# Reading the interface of a minibinder for 5-formyltetrahydrofolate cyclo-ligase

The starting design was an 86-residue helical minibinder, set against 5-formyltetrahydrofolate cyclo-ligase from Aliidiomarina. All structures and binding outcomes here came from computation, and none was measured.

Target sequence: MTRVQLRTQLRQARQALSAEEQKSAAQRVCNHLLNLPQVQSASTLATYIASPSELSLTPFIQALWSQGKRVVVPVVDPQQAGLMWFMPYQPSTPLQTTSLGIHEPLLDTDKAVPLAAIDVMCTPLVGFDQHGQRMGMGGGYYDRLLAPWFAGEHSHLLPIGVAHDCQYVDTLPSEAWDIPLPLVITPSKLWQFS

Starting binder: MKLKKKDKEELMRNLARLFFIFDSAEEFVDFYAVYEDESKKEVLEKFEEFLEEVKKFAVNDEYREQIEFFLKEGKEYKEKLEEEEQ

Structure prediction before any mutation:
């Protein structure tokens, strides 16, 4: 099975989840995240506004707001390929809707929060395996963002993969490997990798 | 698609989101054929039209190269689909 075929299969499995399954998954992942000491101590957390095919972090974002934490979400740069910015996201933040049906804040690079200021990052992914290997989002955006962290910079940052249980595979083929993460959270399990 | 200034910004945001979500033309076409309940050939044609339109005002060489890569992959995938019909 090629990388493309596997990515398509995993995205389709995620799409096949019912609205009730997606709602339950969002709450269970929220509960797992809130119980992490690193989340409890964090001041600034990067999340994302889920597309219809992604695990929703809405319950988690709402909990973070109620705790007075700063939430940021990614906005891709329309001018520089591979670049994204983390924009503050509050209940009052106006969102624009792209023609792909994605909701995001207006990009204002003067207000963007640098990677150095982020304590925890919820990183969406397409697939992960029993060895901690993962297949990330397309275009290498998170891999480019996390490359300094993977090289040892920003040691305070904890990137956490978030995914539905159906995004697990026993073993990812080597051509599908992207930057590994130390932790992946699914509704059923907290996956820790050495 | 119309090419007003606001339409160009929307196209560029959509291009950036496309590259953020998908690694390849084949992945995009396969996903949206199911999502939109359309044939892969119909989705591929729309995909090619979109990329050709955005290419006209690509803002840097990196975006232009990525657009051309996806167009090439789309052409190869179109040929593959035509072979499978036979």
């Amino acid at each position: 099975m090629t990388r493309v075929q596997l990515r398509t299969q995993l995205r389709q499995a995620r799409q096949a989840l019912s609205a009730e399954e997606q709602k339950s998954a969002a709450q269970r992942v929220c509960n797992h995240l809130l119980n992490l000491p690193q989340v409890q101590s964090a001041s600034t957390l990067a999340t994302y506004i889920a597309s219809p095919s992604e695990l929703s972090l809405t319950p988690f974002i709402q909990a973070l707001w109620s705790q007075g934490k700063r939430v940021v979400v990614p906005v891709v740069d329309p001018q520089q390929a591979g670049l994204m910015w983390f924009m503050p996201y509050q209940p009052s933040t106006p969102l624009q809707t792209t023609s792909l049906g994605i909701h995001e804040p207006l990009l204002d690079t003067d207000k963007a929060v640098p990677l150095a200021a982020i304590d925890v990052m919820c990183t969406p992914l397409v697939g992960f395996d029993q060895h901690g290997q993962r297949m990330g989002m397309g275009g290498g955006y998170y891999d480019r963002l996390l490359a300094p962290w993977f090289a040892g910079e920003h040691s305070h940052l904890l990137p956490i993969g978030v995914a539905h249980d159906c995004q697990y595979v026993d073993t990812l083929p080597s051509e599908a490997w992207d930057i590994p993460l130390p932790l992946v959270i699914t509704p059923s399990k907290l996956w820790q990798f050495s | 698609m119309k090419l007003k200034k606001k339409d160009k910004e929307e196209l560029m945001r959509n291009l950036a989101r496309l590259f953020f979500i998908f690694d390849s033309a084949e992945e995009f076409v396969d996903f949206y054929a199911v999502y939109e309940d359309e044939s892969k050939k119909e989705v591929l044609e729309k995909f090619e039209e979109f990329l050709e339109e955005v290419k006209k005002f690509a803002v840097n060489d990196e975006y232009r190269e990525q657009i051309e890569f996806f167009l090439k992959e789309g052409k190869e995938y179109k040929e593959k689909l035509e072979e499978e019909e036979q």

The binder's first helix lay along a target strand bearing Val76 and reached the target loop around Gly138 and Gly139. The binder's next loop and second helix faced a target helix carrying Arg3, Arg7 and Arg11. Farther along, the binder's fourth helix and the loop before it met the target loop from Asp77 to Ala81. Each mutation was made on the template, meaning the best design up to that point.

## Design 1: F19H

With F19H, predicted binding was stronger. Phe19, in the binder's first helix, had contributed only a backbone hydrogen bond to target Gly139. His19 kept that bond, settled against Gly139 and Tyr141, and hydrogen-bonded to Tyr141. The likely advantage is that imidazole offers polar nitrogens on a flat ring, although contacts also shifted elsewhere along the binder. F19H entered the template.

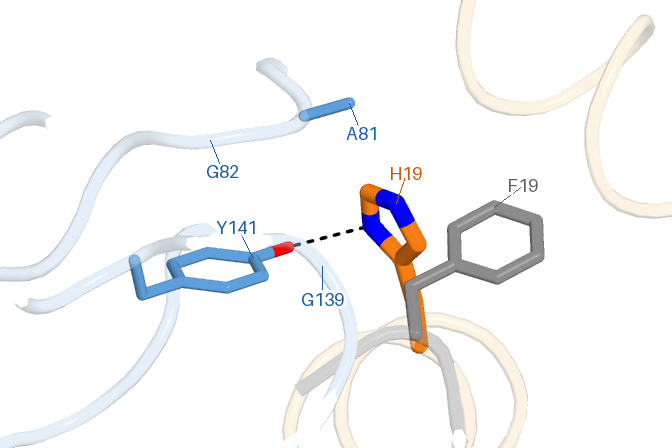
F19H near target Gly139 and Tyr141, with the old side chain in gray, the new one in orange and target residues in blue. In every panel, a dashed line is a polar contact in that particular model; the description keeps to bonds found in a majority of the models.

## Design 2: Y63F

Y63F made the modelled interaction much weaker. In the binder's fourth helix, Tyr63 had rested against target residues Pro78 to Ala81 and hydrogen-bonded to the backbone of Asp77. The variant could not be placed reliably on the target. Phenylalanine lacks only the hydroxyl, which suggests that this group anchored the ring to the loop. The template kept Tyr63.

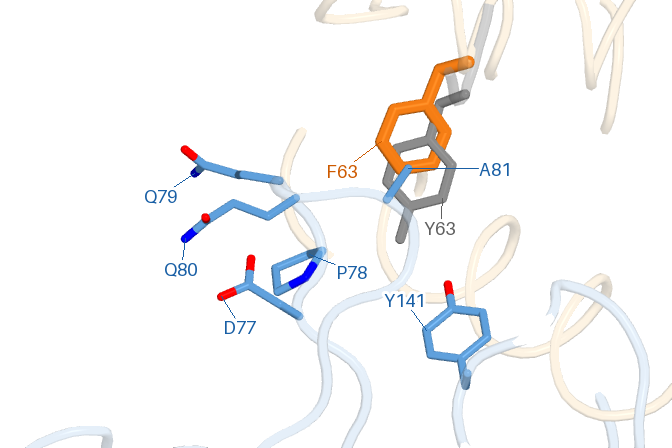
Y63F beside the target loop from Asp77 to Ala81.

## Design 3: D23S

D23S was computed to be highly unfavorable. Asp23, in the loop after the binder's first helix, had formed a salt bridge with target Arg7. With serine there, no dependable binding arrangement emerged. A short, neutral side chain is probably a poor partner for this arginine-rich surface, and the mutation was dropped.

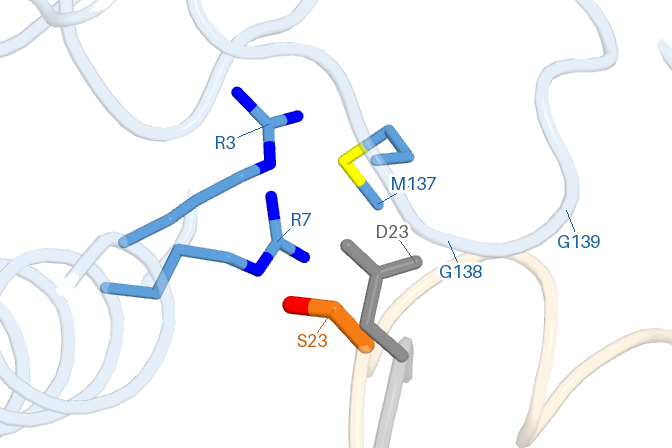
D23S near target Arg3 and Arg7, with the variant laid onto the earlier design's pose.

## Design 4: D23E

The modelled interaction got stronger with D23E. In the template, binder Asp23 had paired with target Arg7 alone, whereas Glu23 formed salt bridges with both Arg3 and Arg7. Glutamate carries the same charge one methylene farther out, and that reach plausibly let it serve both arginines. The template now carried F19H+D23E.

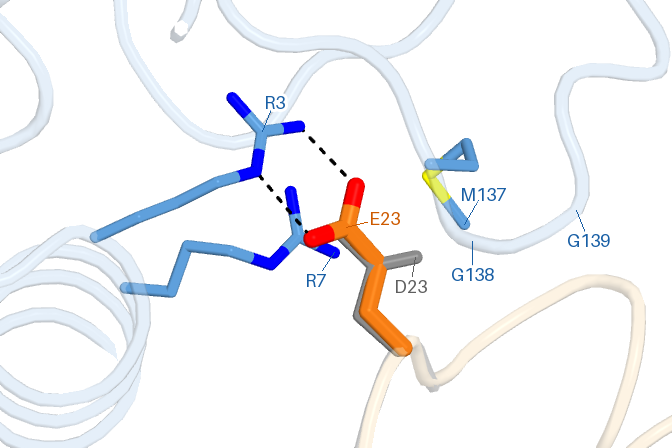
D23E with target Arg3 and Arg7.

## Design 5: M12L

Predicted binding was far weaker after M12L. Met12, in the binder's first helix, had only grazed target Pro78, and leucine did the same. Elsewhere, hydrogen bonds vanished between binder His19 and target Tyr141, binder Phe31 and target Gln15, and binder Tyr32 and target Leu100. The branched side chain may have disturbed how the binder sat, but the local contacts did not explain the result. Met12 stayed.

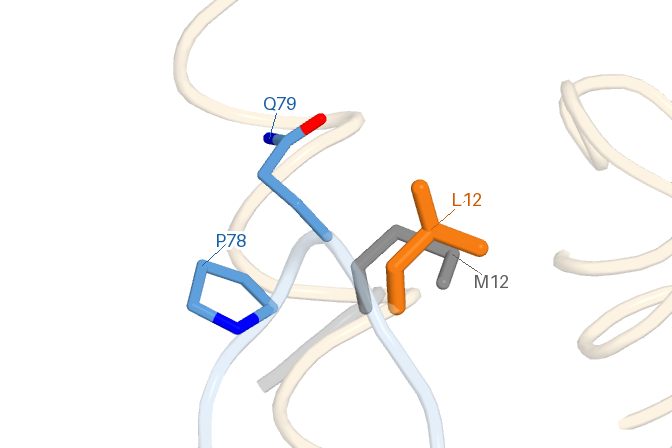
M12L next to target Pro78 and Gln79.

## Design 6: F20H

F20H was computed to be unfavorable. Phe20, in the binder's first helix, had nestled among target Val76, Tyr141 and Tyr142, with its backbone hydrogen-bonded to Gly138. His20 kept all of this and also touched Met137. Farther away, binder Asn60 gained a hydrogen bond to the target Gln79 backbone, while binder Glu62 lost its salt bridge with target Arg144.

Burying a polar ring among largely hydrophobic neighbors probably cost more than the added contact repaid. The template was unchanged.

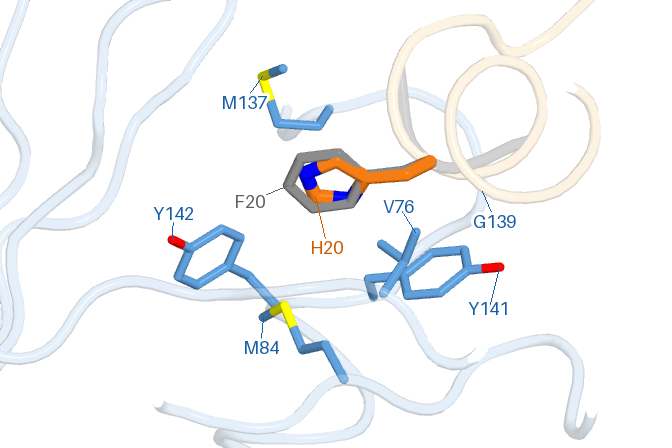
F20H among target Val76, Met137, Tyr141 and Tyr142.

## Design 7: Y63F

Tried again on the template that now included Glu23, Y63F left predicted binding much weaker. Binder Tyr63 had still been bonded to the target Asp77 backbone and in contact with Pro78 to Ala81, and the phenylalanine variant again had no trustworthy placement. Better charge pairing elsewhere apparently could not make up for the hydroxyl, so tyrosine remained.

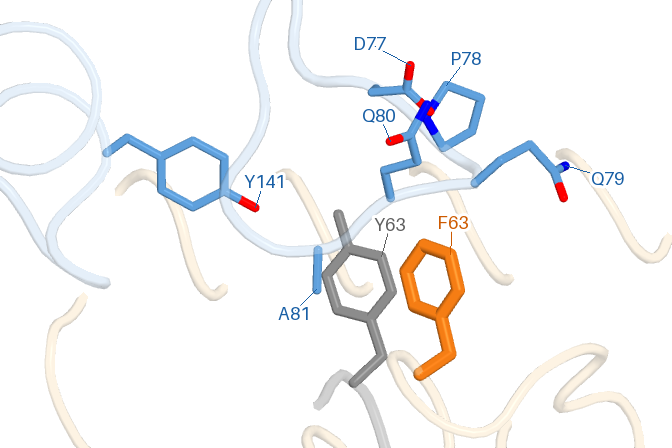
Y63F and target residues Asp77 to Ala81.

## Design 8: Y32F

Y32F weakened the modelled interaction sharply. Tyr32, in the binder's second helix, had leaned on target Leu100 and hydrogen-bonded to its backbone. Phe32 made no lasting contact with the target. Its neighbors loosened too: binder Phe31 lost its hydrogen bond to target Gln15 and its contact with Pro52, and binder Val34 left Gln15. The hydroxyl may have helped seat this stretch of helix, and Tyr32 was retained.

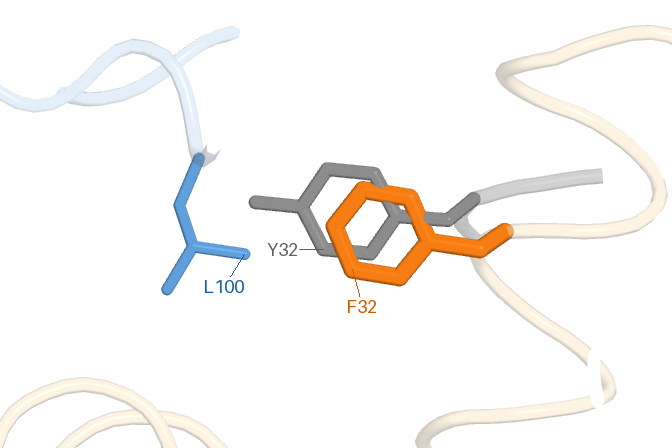
Y32F beside target Leu100.

## Design 9: N60D

N60D was computed to be favorable. Asn60, in the loop before the binder's fourth helix, had only brushed target Gln79, Gln80 and Ala81 in this template. Asp60 sat against Gln80 and Ala81 and hydrogen-bonded to the Ala81 backbone. Binder Phe28 also gained contact with target Leu100.

Aspartate is about the size of asparagine, but its carboxylate is a better acceptor for a backbone NH, which may explain the closer fit. The template became F19H+D23E+N60D.

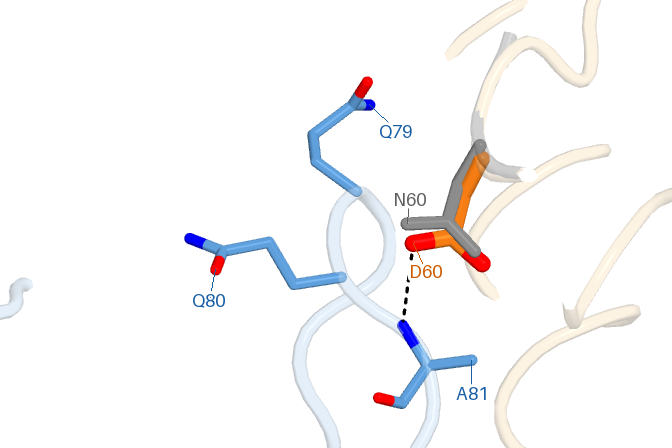
N60D with target Gln79, Gln80 and Ala81.

## Design 10: F20H

On this newer template, F20H made predicted binding far weaker. Binder Phe20 had been surrounded by target Val76, Met137, Tyr141 and Tyr142, with a backbone bond to Gly138. His20 lost all of these and merely skimmed Gly139. Binder His19 also lost its bond to target Tyr141, and binder Ile21 and Phe28 came away from target Ile102 and Leu100, respectively.

Histidine had stayed in the pocket in design 6 and left it here, but both results pointed to a preference for a nonpolar ring. Phe20 was kept.

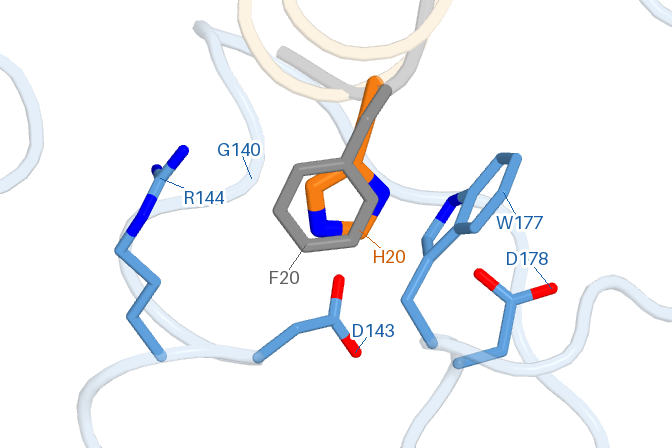
F20H with target Gly140, Asp143, Arg144, Trp177 and Asp178, the old binder laid onto the new pose.

## Design 11: R17H

The modelled interaction became much weaker with R17H. Arg17, in the binder's first helix, had lain against target Ile102 and formed a salt bridge with Glu104. His17 touched Val76, Thr98 and Ile102, but made only a hydrogen bond to Glu104, and binder Asp60 lost contact with target Gln80. Histidine is shorter and mostly uncharged at neutral pH, so the missing charge pair was the likeliest cause. The template kept arginine.

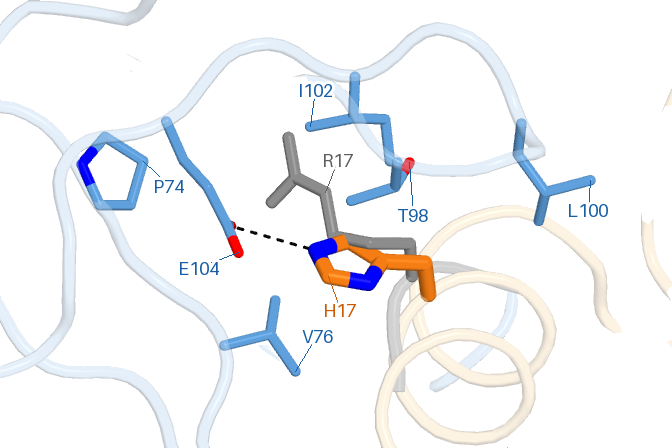
R17H near target Val76, Thr98, Ile102 and Glu104.

## Design 12: F31W

F31W left predicted binding about the same. In the binder's second helix, Trp31 did what Phe31 had done, touching target Gln15 and Pro52 and bonding to Gln15 through its own backbone. Binder Arg17, Glu26 and Asp30 gained contacts with target Thr98, Val4 and Thr8, respectively, while binder Tyr32 lost its hydrogen bond to target Leu100.

The site seemed to have room for a larger ring without rewarding it. The result also cautions against blaming design 8 entirely on that hydrogen bond. Phe31 stayed in the template.

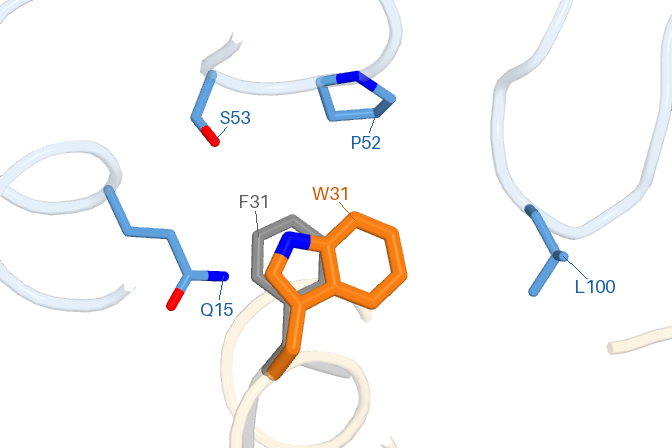
F31W beside target Gln15 and Pro52.

## Design 13: L18Q

L18Q was computed to be strongly unfavorable. Leu18, in the binder's first helix, had made only glancing contact with target Leu100, yet the glutamine variant had no credible position on the target. So slight a contact did not account for this. Leucine may have supported the binder's own hydrophobic packing, which a polar amide would do poorly. The mutation was set aside.

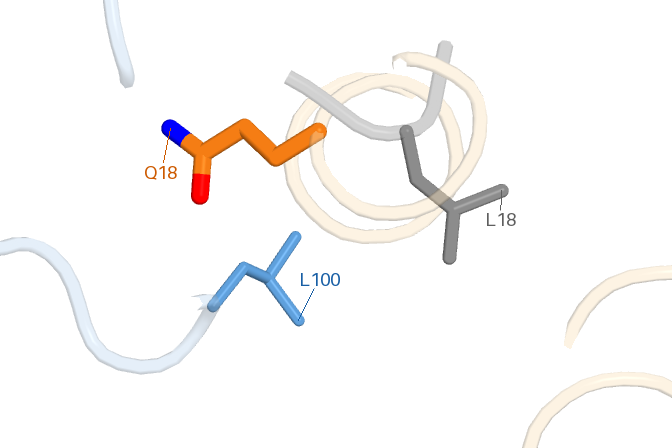
L18Q near target Leu100.

## Design 14: F22D

After F22D, predicted binding was much weaker. Phe22, in the loop following the binder's first helix, had rested on target Arg11, and the aspartate variant yielded no convincing complex. An acid might seem a natural partner for arginine, but arginine also offers a flat face and an aliphatic stem to a ring. Losing that packing, and adding charge beside binder Glu23, may both have hurt. Phe22 remained.

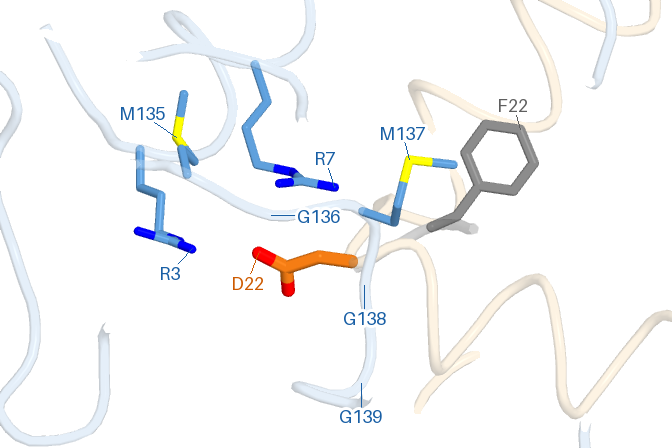
F22D near target Arg3, Arg7 and Met135 to Gly139, with the variant laid onto the earlier design's pose.

## Design 15: E23S

E23S greatly weakened the modelled interaction. Binder Glu23 had formed salt bridges with target Arg3 and Arg7, and without it the binder's placement became uncertain. Serine had now fared badly in place of either acid, suggesting that negative charge mattered most here and that extra reach improved on it. Glu23 was kept.

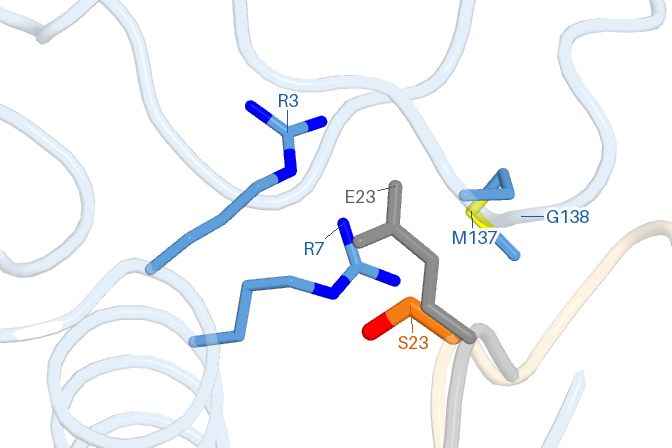
E23S near target Arg3 and Arg7, with the variant laid onto the earlier design's pose.

## What the target wants from a binder

The best design overall was design 9, F19H+D23E+N60D. Its predicted binding was far stronger than that of the start, and its interface was modelled with confidence.

Final binder: MKLKKKDKEELMRNLARLHFIFESAEEFVDFYAVYEDESKKEVLEKFEEFLEEVKKFAVDDEYREQIEFFLKEGKEYKEKLEEEEQ

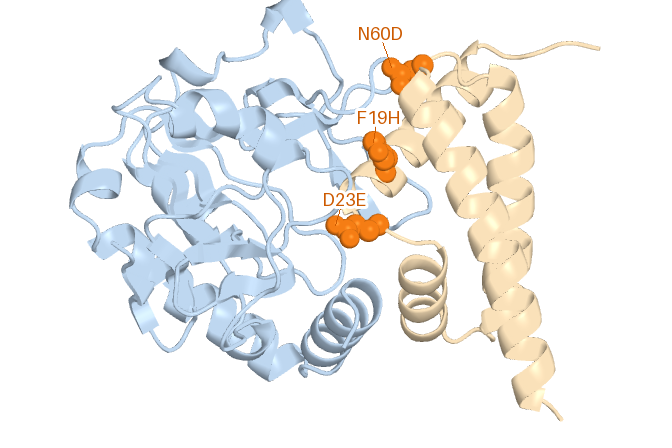
The whole final complex, with the target in pale blue, the binder in pale orange and the side chains that differ from the start as orange spheres.

The predictions favored matched charges at the binder's ionic contacts: a long acid at position 23 for target Arg3 and Arg7, and arginine at 17 for target Glu104. They favored phenylalanine at binder position 20, in the pocket formed by target Val76, Met137, Tyr141 and Tyr142, and at 22, against target Arg11. Position 31 accepted either phenylalanine or tryptophan.

Along the target's loops, the predictions favored side chains that both pack and hydrogen-bond. These were binder His19 with target Tyr141, and binder Tyr32, Asp60 and Tyr63 with the backbones of target Leu100, Ala81 and Asp77, respectively.

The changes to avoid, by the same predictions, were removing either tyrosine's hydroxyl, giving up the charge at 17 or 23, and putting polar residues at 18, 20 or 22. Binder Met12 and Leu18 were also best left alone, even though they hardly reached the target.